Biochemist: The target is a nuclear transport factor 2 family protein from Nocardioides: MLDDPHQVVVRALDALAADLADGDVVAAAEHFVAWGSIWGDELREEALGSAEVAAYLTHVVRGPHTLRWDVEQSWACRRASQVWFVADADVVLRPRGTDGPSERRAARVSGVLVADGGRWRFELFAGFQAAVLPPLRLVGVSP

The starting binder is a nanobody: DVQLVESGGGLVQPGGSLRLSCAASESILTTSPIAWYRQGPGEQRELVAVIFPSGALYYADSVKGRFTISRDNAKNMVYLLMSNLRPEDTAVYYCNRSEKGPWGQGTQVTVSS

This is the structural model for those sequences.
């Protein structure tokens, strides 16, 4: 039974956000394939492969906010064992460890999900840095 | 029900070395990442190093260049070689597949003169 590409995207974003909210870097990194990547908005802002992805996600979970994507609309298509997508979402930011107010910021995320090991994993994720997330350049993922 | 058992801790002087071992009860190293965590007195548990199924390695900034994670898939073992140890490396060390538990007893590393 083929999953709806939109639901594949929503579930993948929700699962990643849940592990990040739990502070579980190893579980969060497993939402990416070994060659998976996160791309920022500026030149030299990228995390390539499991180690660099884990390094960036470590900085995300240590940040002052949790995040989740509240998807409003997606444009997704299935191509063989991949789902290619663009999604318009609110990034919902909650302060960690306090009952401060949530913030919502509109963002566009895009990427590629691949079927791997019985689950959908990100091969490419762009737009991750929206809002208050640490910049990829700051984490120094390129030695 | 995979069990991970830590061993190899002890008391060492600053600048010394130790090798920790993580024994897995089943053959999981080619399908699951294995990570070392540590928890110092009164501190939160922190991620130290990860070995991914692909063989890719991650190290926390505080241990880069001093610690080396490795594995022996045939023996279901993951190792953490700790070199140039500092008093701030003093902690109980755990290996696990994620932060969600269950956690083993860990192995105590104490760095003191």
């Amino acid at each position: 039974m083929l999953d709806d590409p939109h639901q594949v995207v929503v579930r993948a974003l929700d699962a990643l956000a849940a592990d990040l909210a739990d502070g579980d870097v190893v579980a969060a990194a497993e939402h990416f394939v070994a060659w998976g990547s996160i791309w920022g908005d500026e030149l030299r802002e990228e995390a390539l492969g499991s180690a660099e992805v884990a390094a960036y996600l470590t900085h995300v979970v240590r940040g002052p906010h949790t995040l989740r994507w509240d998807v409003e609309q997606s444009w997704a298509c299935r191509r063989a064992s991949q789902v290619w997508f663009v999604a318009d979402a609110d990034v919902v930011l909650r302060p960690r460890g306090t009952d401060g107010p949530s913030e919502r910021r509109a963002a566009r995320v895009s990427g590629v999900l691949v079927a791997d090991g019985g689950r959908w994993r990100f091969e490419l994720f762009a737009g991750f840095q929206a809002a208050v997330l640490p910049p990829l350049r700051l984490v120094g993922v390129s030695p | 029900d995979v069990q991970l058992v830590e061993s190899g801790g002890g008391l060492v002087q600053p600048g010394g070395s130790l090798r920790l071992s993580c024994a897995a009860s089943e053959s999981i190293l080619t399908t699951s990442p294995i990570a070392w965590y540590r928890q110092g007195p009164g501190e939160q548990r922190e991620l130290v190093a990860v070995i991914f199924p692909s063989g890719a390695l991650y190290y926390a900034d505080s241990v880069k260049g001093r610690f080396t994670i490795s594995r022996d898939n045939a023996k279901n073992m993951v190792y953490l070689l700790m070199s140039n140890l500092r008093p701030e490396d003093t902690a109980v060390y755990y290996c696990n597949r994620s932060e969600k538990g269950p956690w083993g007893q860990g192995t105590q590393v104490t760095v003191s003169s």

Structural biologist: Every structure and change in binding here is predicted, not measured.

Biochemist: Binder Ala56 grazes target Ser50 and Ala51, while binder Lys100 forms salt bridges with target Asp19 and Asp24. Is binding better with serine in place of Ala56 and asparagine in place of Lys100?

Structural biologist: No, it is predicted to be far worse, with no reliable pose. Losing the positive charge may explain it, but the two mutations aren't separated.

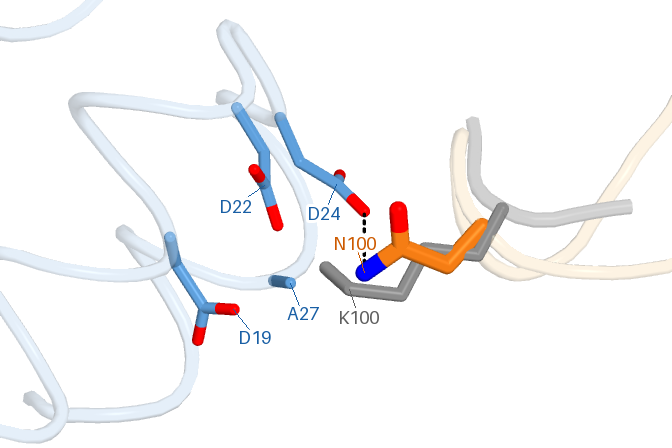
Asparagine (orange) in place of Lys100 (gray), with target Asp19 and Asp24 (blue). Throughout, dashed lines are the polar contacts of just the one model drawn; only those that persist from model to model count as bonds in the text.

Biochemist: Binder Ser54 brushes target Ala34 and Ser50. What do asparagine in place of Ser54 and lysine in place of Ala56 do to the interaction?

Structural biologist: They loosen it greatly in the model, leaving the binder's placement uncertain. Larger side chains may crowd the surface around target Ser50.

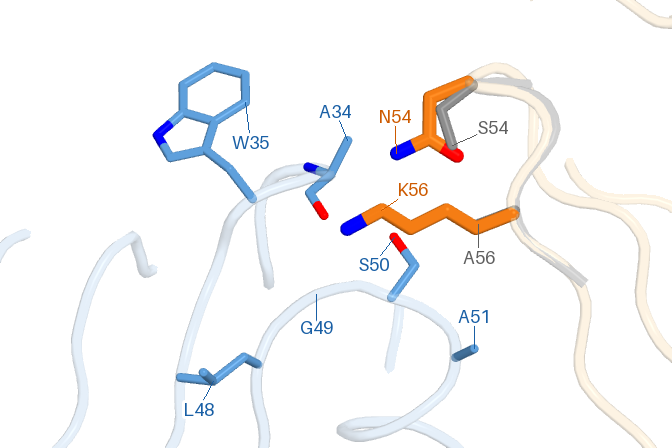
Asparagine and lysine in place of Ser54 and Ala56, overlaid near target Ala34, Ser50 and Ala51.

Biochemist: Binder Phe52, in CDR2, rests against target Ala29, Ser50 and Ala54. If histidine there were the only difference, would binding stay the same?

Structural biologist: No, predicted binding falls sharply, and no convincing complex emerges. Smaller, more polar histidine probably suits this largely nonpolar patch poorly.

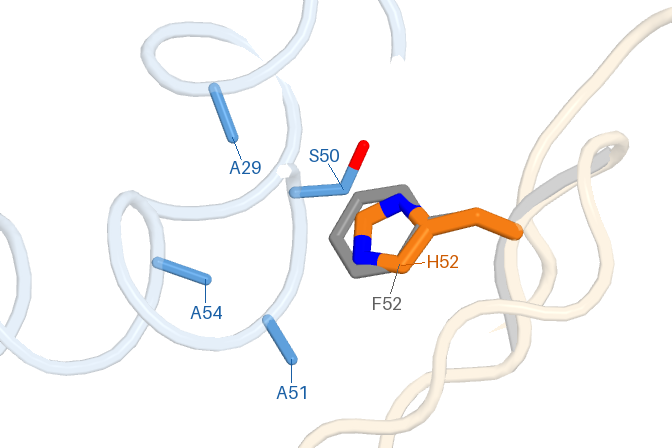
Histidine in place of Phe52, overlaid near target Ala29, Ser50 and Ala54.

Biochemist: Binder Val50 just reaches target Val26. Does a candidate with glycine in place of Val50 and tyrosine in place of Phe52 bind better?

Structural biologist: No, it is modelled as far worse, without a trustworthy pose. Glycine removes nonpolar bulk and tyrosine adds a hydroxyl that may be hard to bury; either could be responsible.

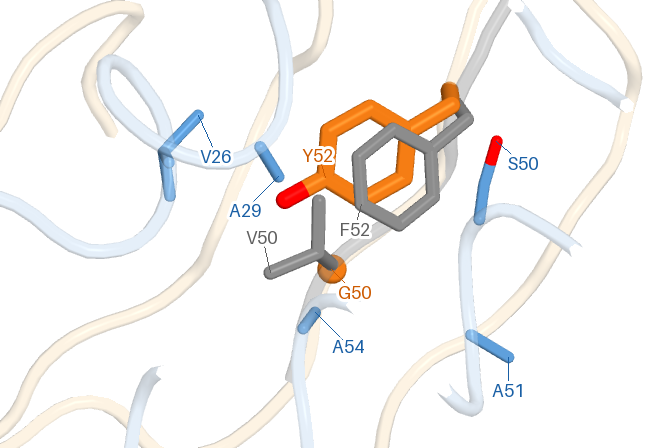
Glycine and tyrosine in place of Val50 and Phe52, overlaid near target Val26, Ala29 and Ala54.

Biochemist: Binder Glu99, in CDR3, lies against target Asp24 and shares a backbone hydrogen bond with it. What do arginine in place of Glu99 and serine in place of the salt-bridging Lys100 do?

Structural biologist: They greatly loosen the computed interaction, and the pose is unresolved. Arginine apparently cannot stand in for the neighboring lysine, though it might also do harm itself.

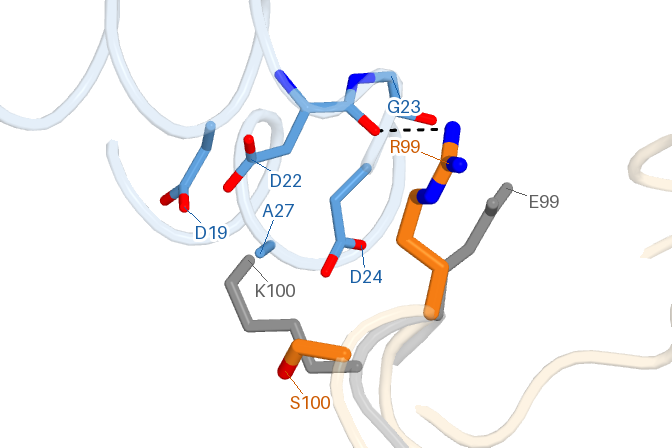
Arginine and serine in place of Glu99 and Lys100, with target Asp19 and Asp24.

Biochemist: In CDR2, Gly55 has no lasting contact and Leu57 skims target Ala51. Would binding be unchanged with aspartate in place of Gly55 and isoleucine in place of Leu57?

Structural biologist: No, predicted binding increases, making this the best design so far. Neither position gains contacts, but binder Tyr58 now leans on target Thr58, so one or both mutations may help settle the loop.

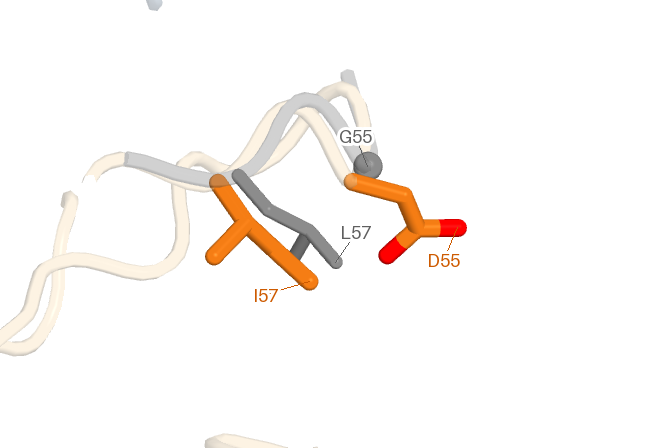
Aspartate and isoleucine in place of Gly55 and Leu57.

Biochemist: In that design, binder Ser98 hydrogen-bonds to target Asp24. Is binding better with lysine in its place?

Structural biologist: No, the prediction is far worse, with no dependable pose. Despite the acidic neighbor, a long side chain probably doesn't fit.

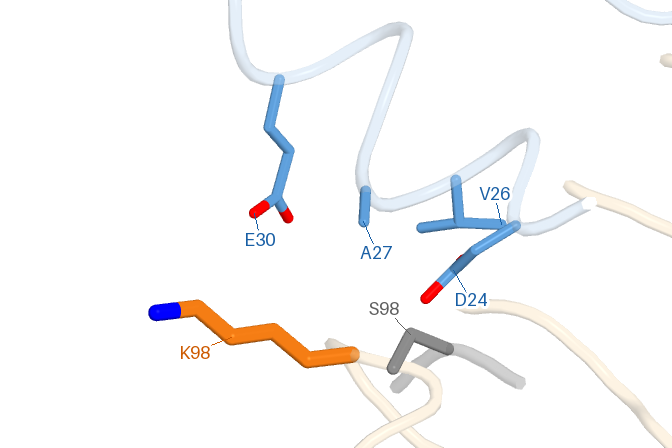
Lysine in place of Ser98, with target Asp24, Val26 and Ala27.

Biochemist: Binder Val50 now sits against target Val26. What does isoleucine in its place do?

Structural biologist: It tightens the modelled interaction and is carried forward. Isoleucine keeps that contact, perhaps filling the space better with its extra carbon, although binder Leu47 loses its own contact with Val26.

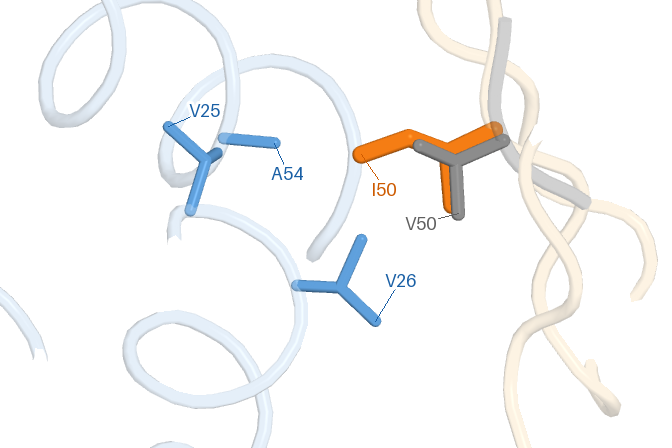
Isoleucine in place of Val50, with target Val25 and Val26.

Biochemist: Binder Ser98 now only brushes target Asp24. With arginine in its place, would binding hold?

Structural biologist: No, it is expected to drop steeply. Arginine forms a salt bridge with target Asp24, but binder Lys100 loses its bridges to Asp19 and Asp24, apparently a poor trade.

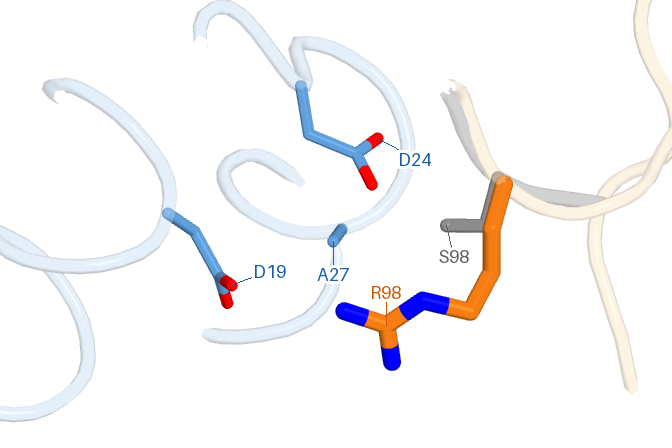
Arginine in place of Ser98, with target Asp19 and Asp24.

Biochemist: Binder Gly101, in CDR3, makes no consistent target contact. Is binding better with histidine in its place?

Structural biologist: Yes, far better by prediction, so this becomes the best design so far. Histidine makes no steady contact either, but binder Ser98 settles against target Val26 and Ala27. Binder Lys100 loses salt bridges to target Asp22 and Asp24, and binder Glu99 approaches Asp24's like charge. The loop may be reshaped; the contacts alone don't explain the gain.

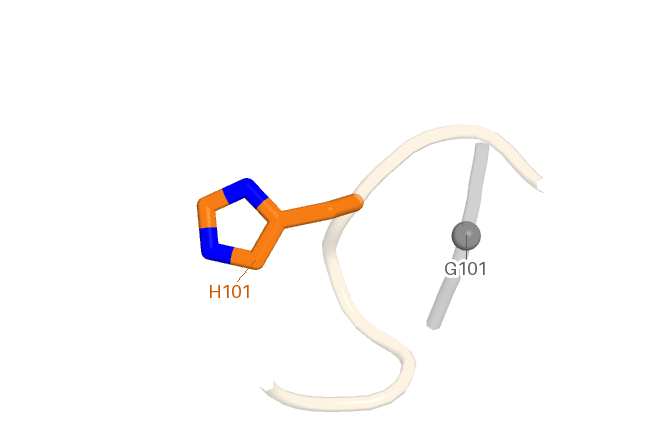
Histidine in place of Gly101.

Biochemist: Binder Lys100 still pairs with target Asp19. What does arginine in its place do?

Structural biologist: It loosens the predicted interaction. The salt bridge survives, so shape seems to matter as well as charge.

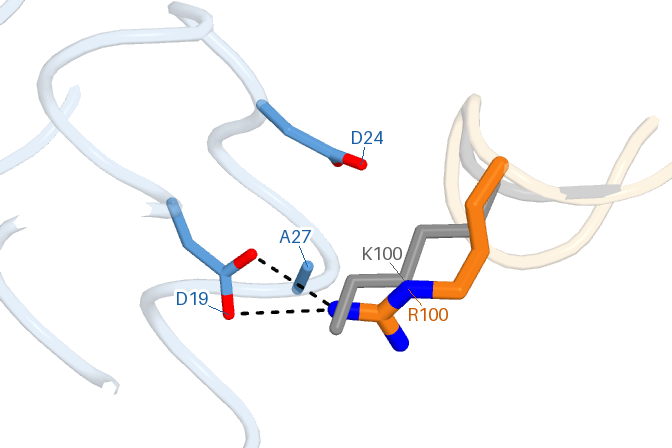
Arginine in place of Lys100, with target Asp19 and Asp24.

Biochemist: With leucine in place of binder Ser98, now against target Val26 and Ala27, would binding stay the same?

Structural biologist: No, computed binding decreases greatly. Leucine meets target Val25 and Val26, but the binder shifts. Its framework gains contacts with target Ala55, Thr58 and Arg62, while its Pro33, Leu47 and Ile50 leave target Glu30, Val25 and Val26, respectively. As with lysine and arginine here, bulk is the likely problem.

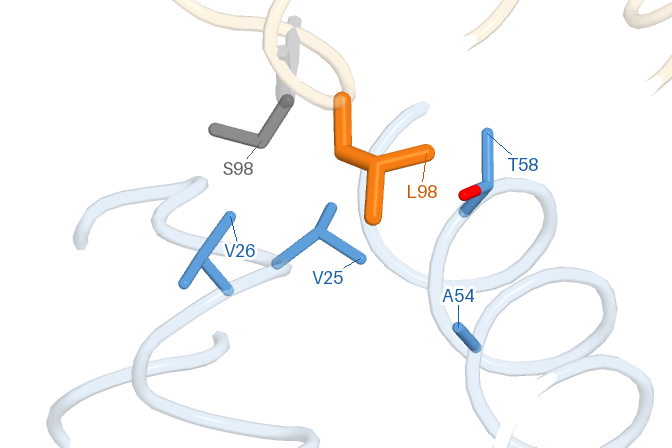
Leucine in place of Ser98, with the earlier binder overlaid, near target Val25 and Val26.

Biochemist: Is binding better with aspartate in place of binder Lys100, the partner of target Asp19?

Structural biologist: No, it is predicted to be far worse. The bridge disappears, and the new negative charge sits near target Asp24, probably repelling it.

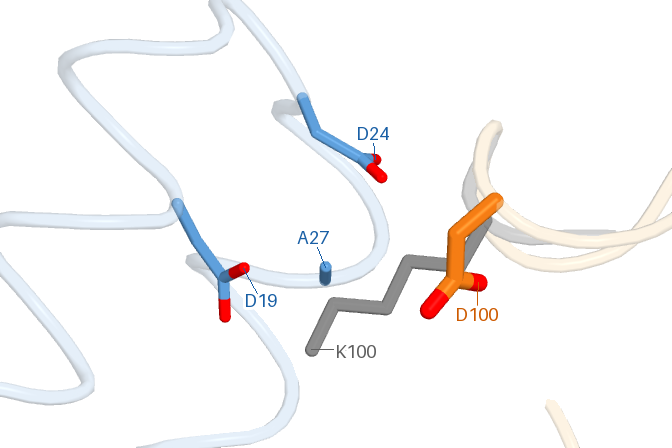
Aspartate in place of Lys100, with target Asp19 and Asp24.

Biochemist: Binder Tyr58 covers target Ala54, Ala55 and Thr58, hydrogen-bonding to the threonine. What does lysine in its place do?

Structural biologist: It severely loosens the modelled interaction, leaving no credible pose. A flexible, charged chain presumably cannot replace a flat ring against this helix.

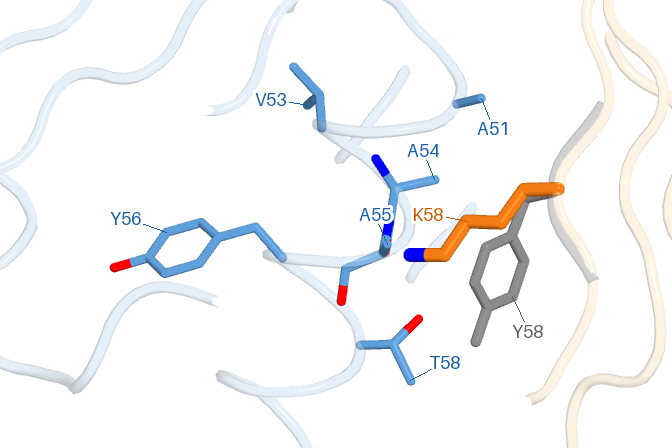
Lysine in place of Tyr58, overlaid near target Ala54, Ala55 and Thr58.

Biochemist: Binder Glu99 still touches target Asp24, acid beside acid. With threonine in its place, would binding remain the same?

Structural biologist: Yes, predicted binding is about the same, and the mutation isn't kept. Threonine preserves the packing and backbone hydrogen bond, removes the like charge and adds a hydrogen bond to Asp24. The backbone may matter more than the side chain here.

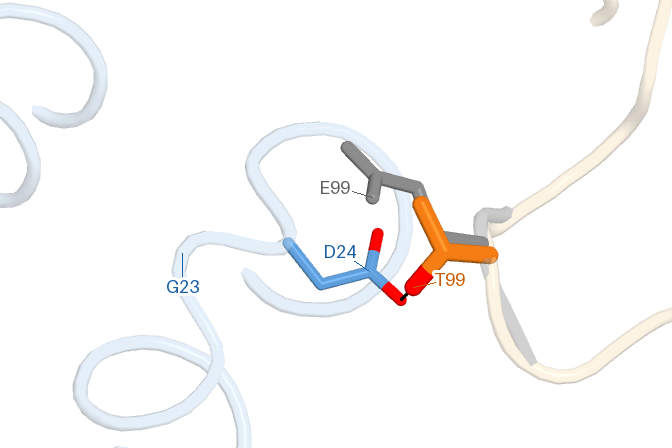
Threonine in place of Glu99, with target Gly23 and Asp24.

Biochemist: Which candidate is best overall?

Structural biologist: The one carrying Ile50, Asp55, Ile57 and His101, which has a confidently modelled interface and is predicted to bind far better than the start: DVQLVESGGGLVQPGGSLRLSCAASESILTTSPIAWYRQGPGEQRELVAIIFPSDAIYYADSVKGRFTISRDNAKNMVYLLMSNLRPEDTAVYYCNRSEKHPWGQGTQVTVSS

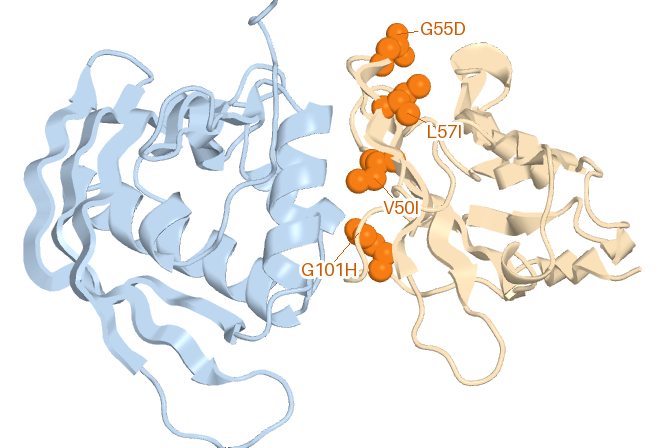
The final complex, with the target pale blue, the binder pale orange and mutated side chains as orange spheres.

Biochemist: What does this target want from a binder?

Structural biologist: The predictions favor nonpolar cover for its helices. Binder Pro33, Leu47 and Ile50 gather around target Val25 and Val26, while the rings of binder Phe52 and Tyr58 lie around target Ala54. In CDR3, they favor a small residue at 98, a backbone hydrogen bond from 99 to target Asp24, and lysine at 100 facing target Asp19. Positions with little direct contact also count, as histidine at 101 and the Asp55 and Ile57 pair suggest.

They disfavor bulk at binder position 98, histidine at 52, lysine at 58, and aspartate or, less severely, arginine at 100. Enlarging 54 and 56 together also fares poorly.